# Binding the helices and exposed strand of an ACT domain

A surface of small, mostly nonpolar side chains poses a problem of fit: a binder must cover it without crowding it, while satisfying the polar groups at its borders. The target, an ACT domain-containing protein from Alteromonadaceae, offered such a helical surface beside an exposed strand.

Target sequence: MSGETDLSCLLRRLSPALQPGEFVFCSVDETTLARLDMACIHGLFRETQGITVIVLTSYATRMGLAGEGPFCCITCEVHSSLSAVVLTAAIATRLTAVGVSANVVAAYHHDHIFVPVSDVSLAVQTLKALSAAY

Starting minibinder sequence: MAMTTTFDHDGRRYQLMAMPVRGRLATTVTDADTGRIPRIFVANPDPDGFTFDAANLYTVPDLDDEDLFEAAFEAARDLLAAFGIKLTRQ

In silico complex, binder last:
Amino acid sequence: MSGETDLSCLLRRLSPALQPGEFVFCSVDETTLARLDMACIHGLFRETQGITVIVLTSYATRMGLAGEGPFCCITCEVHSSLSAVVLTAAIATRLTAVGVSANVVAAYHHDHIFVPVSDVSLAVQTLKALSAAY
Amino acid sequence: MAMTTTFDHDGRRYQLMAMPVRGRLATTVTDADTGRIPRIFVANPDPDGFTFDAANLYTVPDLDDEDLFEAAFEAARDLLAAFGIKLTRQ
Repeated sequence: MSGETDLSCLLRRLSPALQPGEFVFCSVDETTLARLDMACIHGLFRETQGITVIVLTSYATRMGLAGEGPFCCITCEVHSSLSAVVLTAAIATRLTAVGVSANVVAAYHHDHIFVPVSDVSLAVQTLKALSAAY
Repeated sequence: MAMTTTFDHDGRRYQLMAMPVRGRLATTVTDADTGRIPRIFVANPDPDGFTFDAANLYTVPDLDDEDLFEAAFEAARDLLAAFGIKLTRQ
């Protein structure tokens, strides 16, 4: 079952999907987190320096949160843990080559590729071209 | 936090990029002229660095160049050694 795997098959099936909305990454403390509606938190990571939350830009503005962004989110399906690693590496390699700085969140069902809003058209076209080349 | 280098093989220039992904080390090999990625290989962490297992090699079927992998692995090992990271092979 293991062994060399056809990279062309993986990349050909890459199906990048641009998600609606714009996002920011904010670092908050426990007091601030307690004020937030969990249904409005798209991602949460506890770090030594604070709690990173990913929320829509509109929500961050409403709650008075400062952060990094705005980003658009592009998703790709995850099929296996090893194929997810390979797909993320290919995506990161190609986006780097065209000068797009991407923030990749490797979630259970999808990789979430956050790119600056100003680069979203280039990012989407780059990933579609990557898939089409295989 | 990607680490990059270039190498030449059979008269072609390649770019190699090594990056941590989901706790593993993924290495992409890109043809510098075409942007094509003929190979990606993945190494698993071990106490001293990373170990590559042949089961973690992804290749494009139309590019059958066994020597490309050997050149790429040597380039990756040298790149990582410059960062104090040991890359070994199963």

All structures and binding effects here were computed, and only experiment could confirm them. Each candidate was compared with the working design, the best so far, and was set aside unless it improved on it. Mutations always refer to the binder.

## The helical face and its borders

The first candidate, I37E + A55I, altered two loops. Ile37 lay against target Ala90 and hydrogen-bonded through its backbone to target Tyr134, while Ala55 grazed target Leu82. With these mutations, predicted binding became far weaker. Glu37 kept the bond but left Ala90, and Ile55 made no steady contact. A charge in nonpolar surroundings or added bulk at 55 may have been responsible.

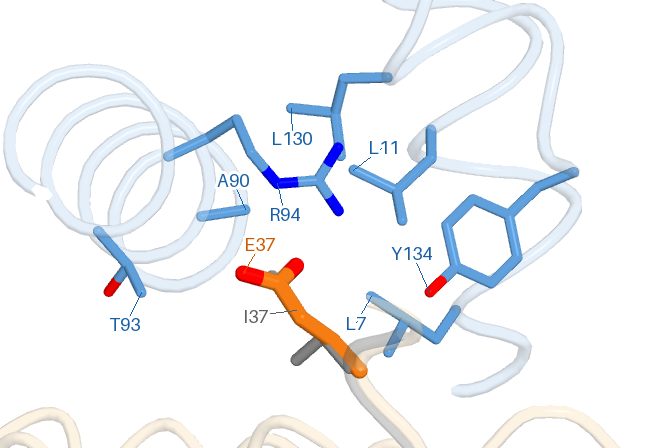
I37E near target Ala90 and Tyr134, with the old side chain gray, the new one orange and target residues blue. The close-ups each come from a single predicted structure, whose polar contacts are dashed; the description keeps to bonds found in a majority of the models.

A54E + L57M replaced Ala54, which had no steady contact, and Leu57, which met target Glu4 and shared a backbone hydrogen bond with target Thr5. One would expect this candidate to bind about as tightly as the working design. Glu54 stayed free and Met57 only brushed the target strand, suggesting that leucine's contacts were dispensable.

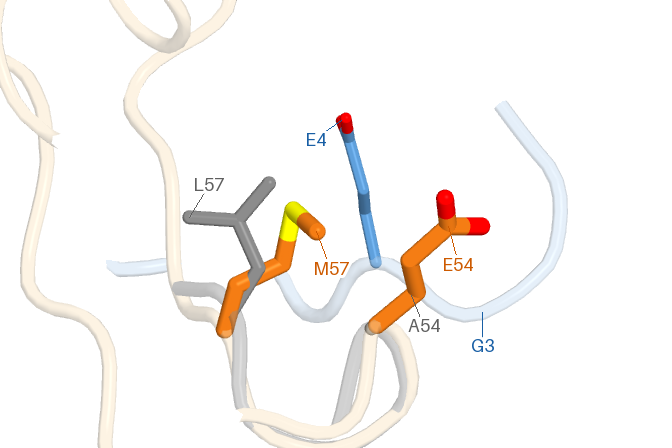
L57M and A54E beside target Gly3 and Glu4.

In V21A + Y58L, Val21 had covered target Val85 and Thr88, and Tyr58 had spanned target Thr5, Leu7, Leu10, Leu82 and Val86. The computed verdict was weaker binding. Ala21 lost Thr88, and Leu58 reached neither Leu10 nor Leu82. Both smaller residues probably left nonpolar surface uncovered.

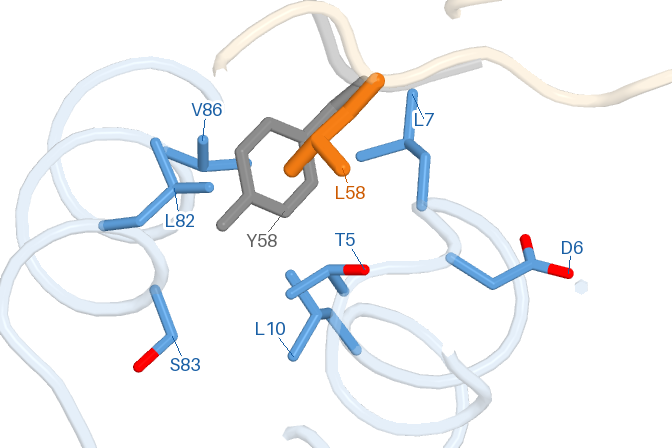
Y58L among target Leu7, Leu10, Leu82 and Val86.

I40Q + P61D changed Ile40, seated against target Leu7, Val86 and Ala90, and Pro61, which skimmed target Asp6 and Ser8. The pair loosened predicted binding. Gln40 hydrogen-bonded to the backbone of Val86 but lost its other partners, and Asp61 had no steady contact. An amide was perhaps a poor exchange for hydrocarbon in this patch.

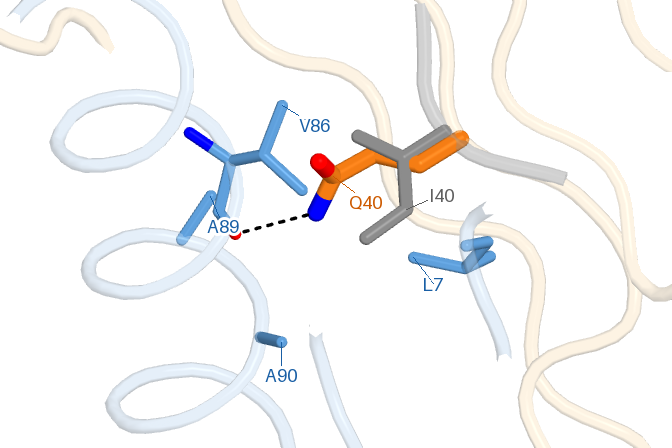
I40Q with target Leu7, Val86 and Ala90.

A2M + T28V replaced Ala2, which had no steady partner, and Thr28, which touched target Ala89 and Thr93 and hydrogen-bonded to the latter. This candidate was expected to bind more tightly and became the working design. Met2 reached target Ala92, while Val28 kept both neighbors without the hydrogen bond. Either methionine's reach or valine's nonpolar, threonine-like shape could have helped.

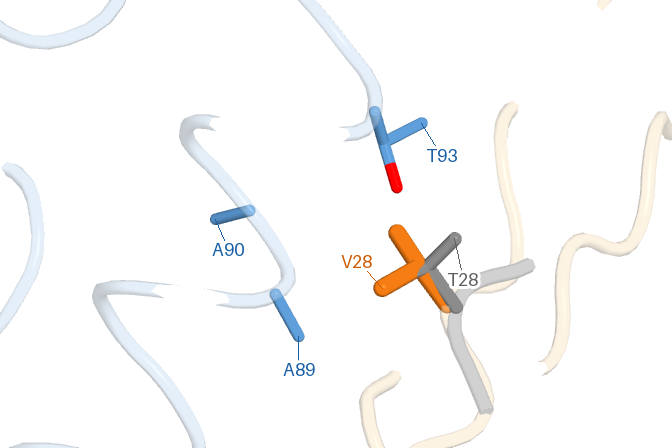
T28V facing target Ala89, Ala90 and Thr93.

A26Q + Y58Q put amides in place of Ala26, lightly touching target Val85 and Ala89, and the broadly engaged Tyr58. The computed verdict was far weaker binding. No reliable bound arrangement emerged, so any explanation was tentative, but both candidates lacking the ring at 58 had suffered.

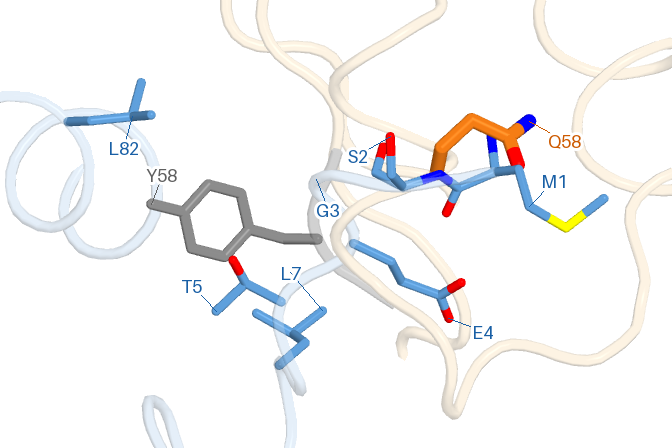
Y58Q, laid onto the earlier design's pose, near target Thr5, Leu7 and Leu82.

V28I + R36Q enlarged Val28, over target Ala89 and Thr93, and replaced Arg36, which grazed target Arg94 and Tyr134. With this pair, predicted binding fell sharply. Ile28 lost Thr93, and Gln36 remained peripheral. The extra carbon at 28 may have fitted poorly against the helix.

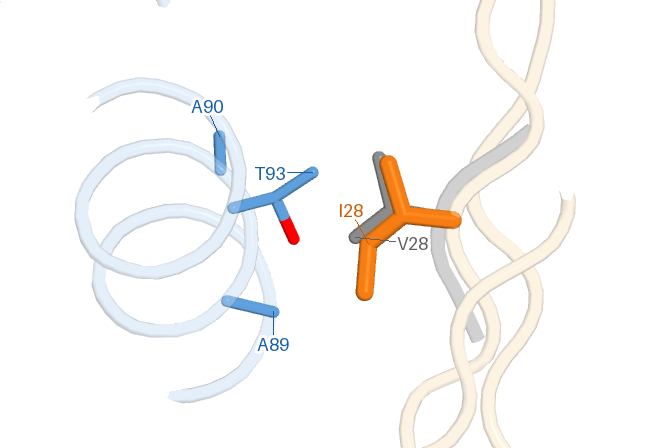
V28I opposite target Ala89, Ala90 and Thr93.

M19V + I40V shortened Met19, on target Ala89, and Ile40, on target Leu7, Val86 and Ala90. One would expect weaker binding from this candidate. Val19 retained Ala89, but Val40 lost Ala90, and binder Met2 left target Ala92. As with glutamine, incomplete coverage at 40 was a plausible cause.

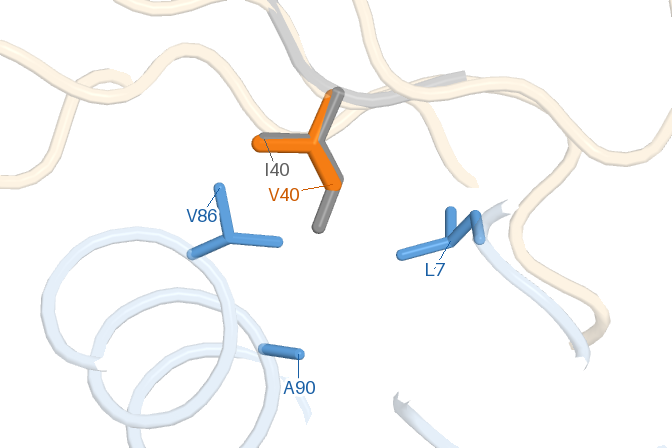
I40V beside target Leu7, Val86 and Ala90.

## The strand edge and neighboring contacts

R36Q + L57R combined changes at the peripheral Arg36 and at Leu57, partner of target Glu4 and Thr5. The computed verdict was essentially unchanged binding. Gln36 brushed target Ala133 and Tyr134, and Arg57 only target Gly3. Since R36Q was tolerated here, V28I was the likelier cause of the earlier sharp decline.

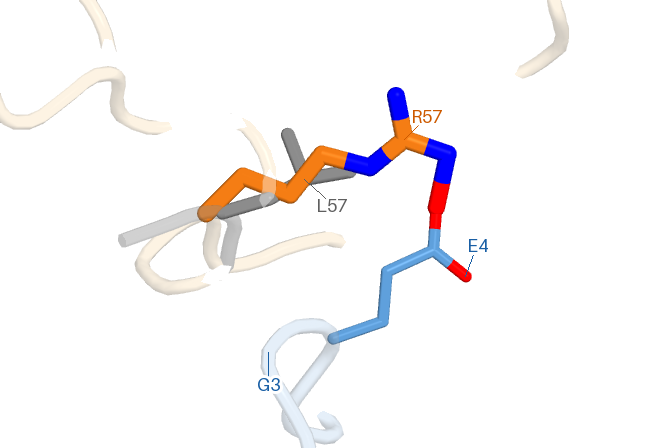
L57R near target Gly3 and Glu4.

V28L + A55R enlarged Val28, against target Ala89 and Thr93, and Ala55, just within reach of target Gly3 and Leu82. These mutations made predicted binding far weaker. Leu28 added target Ala90, but binder Ile40 lost it, Leu57 lost its hold on the target strand, and Arg55 found no steady partner. Bulk at either position may have disturbed the fit.

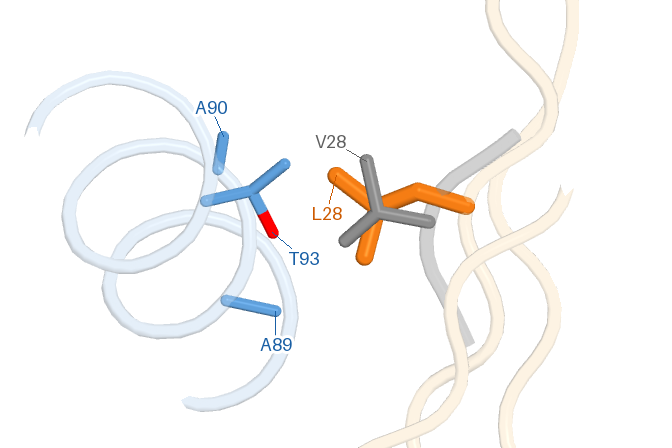
V28L against target Ala89, Ala90 and Thr93.

V21W + V60H introduced rings at Val21, on target Val85 and Thr88, and Val60, on target Leu7, Ser8 and Tyr134. This candidate was expected to bind far more weakly. It could not be placed on the target with confidence, so crowding at these compact contacts remained a conjecture.

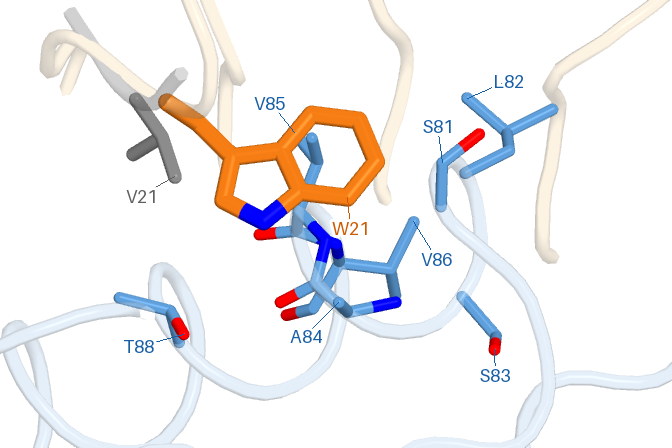
V21W, laid onto the earlier design's pose, near target Val85 and Thr88.

I37S + L57G trimmed Ile37, whose backbone bonded to target Tyr134, and Leu57, paired with the target strand. The computed verdict was much weaker binding. The binder shifted, neither new residue held a steady contact, and binder Ile40 lost target Leu7. Position 57 had tolerated long side chains, but glycine may have loosened its strand; alternatively, 37 may have needed a nonpolar residue.

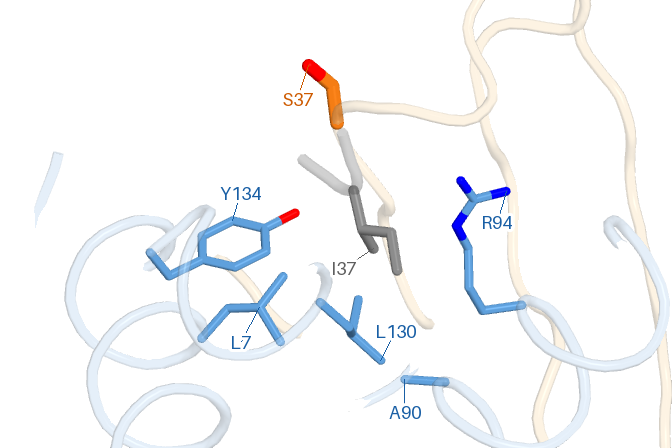
I37S near target Leu7, Ala90 and Tyr134.

V28Q + T59Y altered Val28, on target Ala89 and Thr93, and Thr59, which touched and hydrogen-bonded to target Glu4 and paired with the backbone of target Thr5 and Leu7. Together they weakened predicted binding. Gln28 hydrogen-bonded to Thr93 but lost Ala89; Tyr59 kept the pairing but lost Glu4. The new bond apparently did not repay these losses.

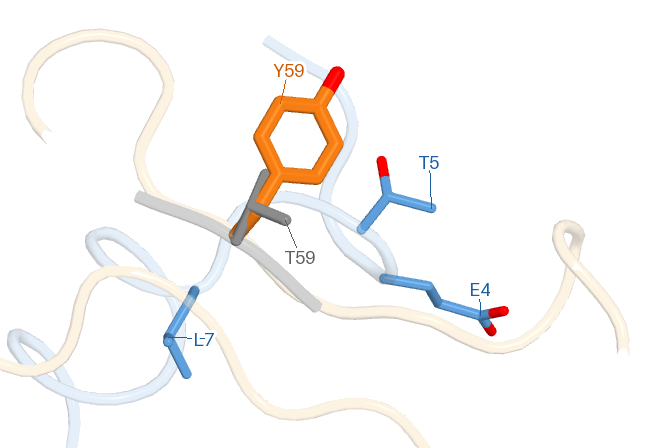
T59Y along target Glu4, Thr5 and Leu7.

## The rim of the interface

M17A + E74R changed Met17, resting on target Thr93, and Glu74, a helix residue without steady contact. One would expect about the same binding as from the working design. Ala17 only grazed Thr93 and Arg74 stayed free, suggesting that methionine contributed little here.

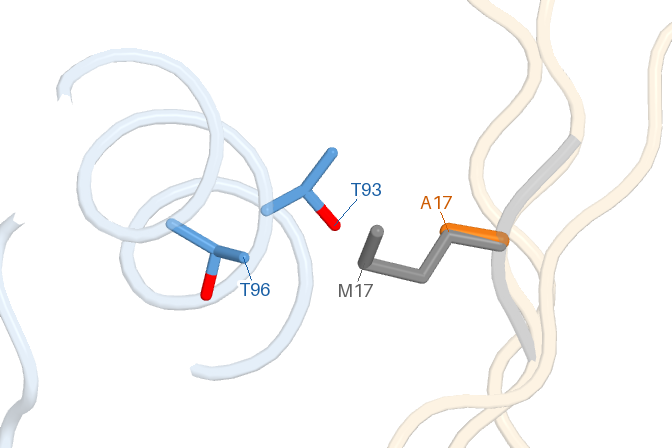
M17A near target Thr93 and Thr96.

P38V + D64R replaced a strand proline and a loop aspartate, neither in steady contact with the target. The computed verdict was tighter binding, and this candidate became the working design. Val38 merely brushed target Leu7 and Arg64 had no steady partner, but binder Arg36 settled against target Tyr134 and Ile37 regained target Ala90. Valine may have favored the strand, or the charge reversal may have helped; direct contacts did not explain the gain.

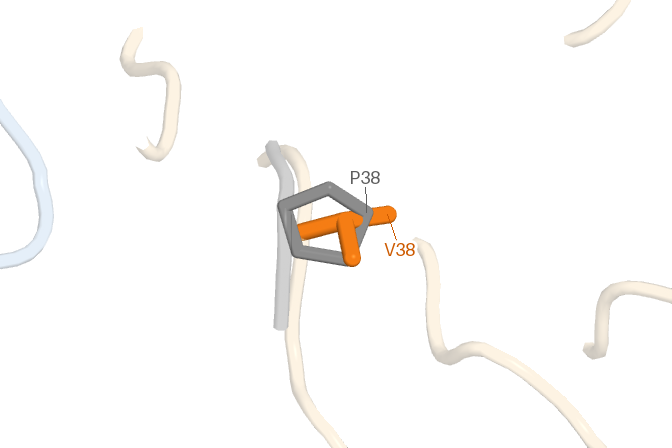
P38V, with no target residue close enough to be drawn.

F41L + A54E changed Phe41, which had no steady target contact, and Ala54, now skimming target Gly3 and Glu4. With both introduced, predicted binding held steady. Leu41 stayed out of contact and Glu54 brushed target Ser2 and Gly3, so there was probably little to gain or lose.

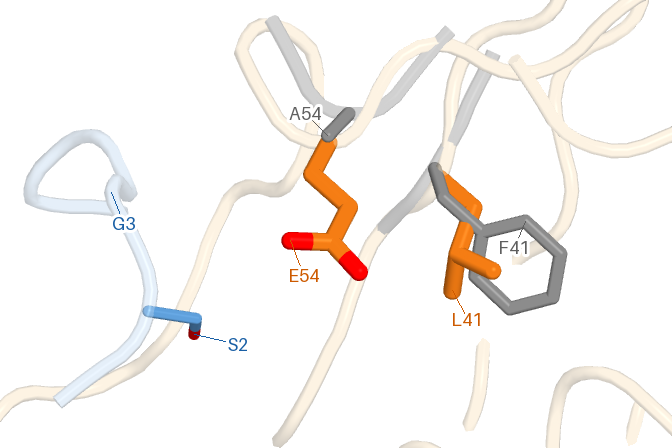
A54E and F41L, with target Ser2 and Gly3.

R22L + R24H removed two arginines. Arg22 touched target Ala84, Val85 and Ala106, hydrogen-bonded to the backbone of target Ala107 and formed a salt bridge with target Asp111; Arg24 grazed target Ser81, Leu82 and Val85. This candidate was expected to bind about equally well. Leu22 kept Val85 and Ala106, His24 met Val85, and binder Arg64 gained a salt bridge to target Glu4. Either the lost polar bonds were worth little or the new contacts compensated.

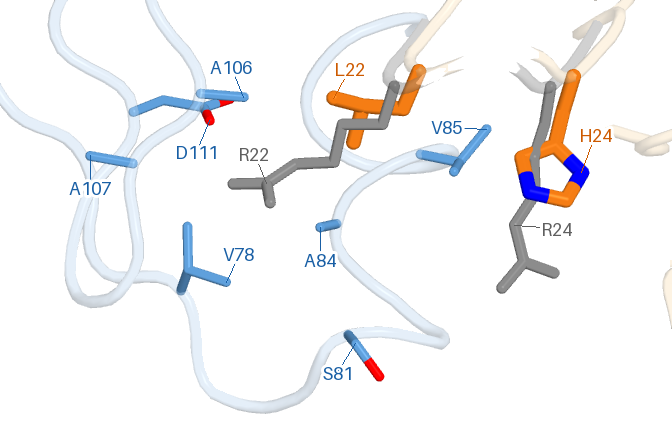
R22L and R24H near target Val85, Ala106, Ala107 and Asp111.

A54E + N56K replaced the marginal Ala54 and its neighbor Asn56, which lay against target Leu82. The computed verdict was little change in binding. Glu54 only brushed target Gly3, while Lys56 preserved the Leu82 contact, perhaps through its hydrocarbon stem.

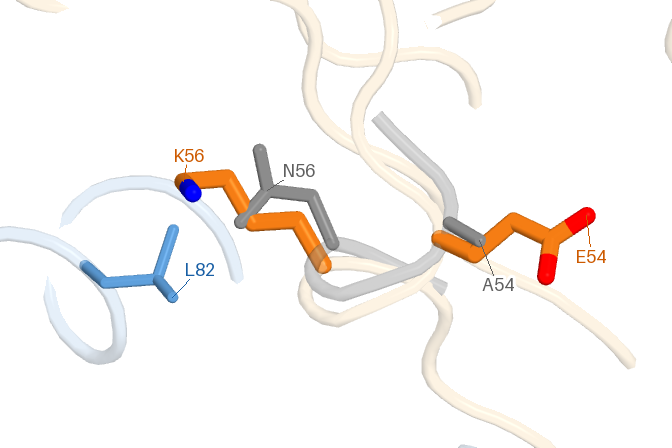
N56K and A54E beside target Leu82.

## What the target wants from a binder

The best design carried A2M + T28V + P38V + D64R. Its modelled interface was confident, and it was predicted to bind far more tightly than the starting design.

Final sequence: MMMTTTFDHDGRRYQLMAMPVRGRLATVVTDADTGRIVRIFVANPDPDGFTFDAANLYTVPDLRDEDLFEAAFEAARDLLAAFGIKLTRQ

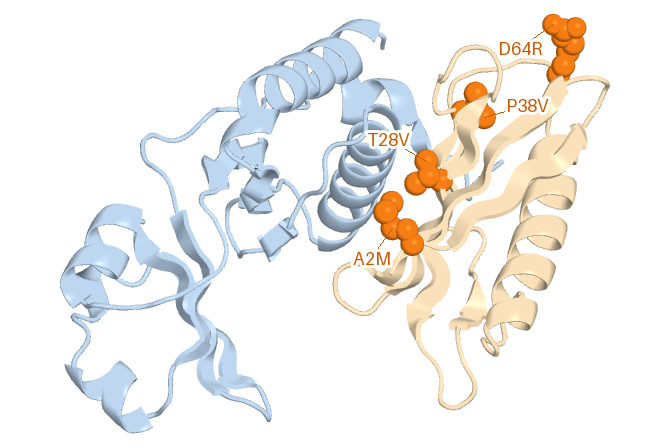
The final complex, with the target pale blue, the binder pale orange and side chains that differ from the start as orange spheres.

Because mutations came in pairs, individual preferences remained inferences. The predictions favored a closely fitted nonpolar face on the binder: Tyr58 spanning target Leu7, Leu10, Leu82 and Val86; Ile40 covering target Leu7, Val86 and Ala90; compact valines at 21 and 28 against the target helix; and Ile37 beside target Ala90. Binder Thr59 anchored the backbone pairing with target Thr5 and Leu7. Met2, Val38 and Arg64 accompanied the gains, while the substitutions tried at binder positions 17, 22, 24, 36, 41, 54, 56 and 74 appeared tolerable.

The predictions argued against side chains larger than valine at binder positions 21 and 28, bulk at 55, polar replacements at 37 and 40, shortening at 21 or 40, glycine at 57 and loss of the ring at 58. On this surface, they favored well-sized hydrocarbon contacts over added hydrogen bonds.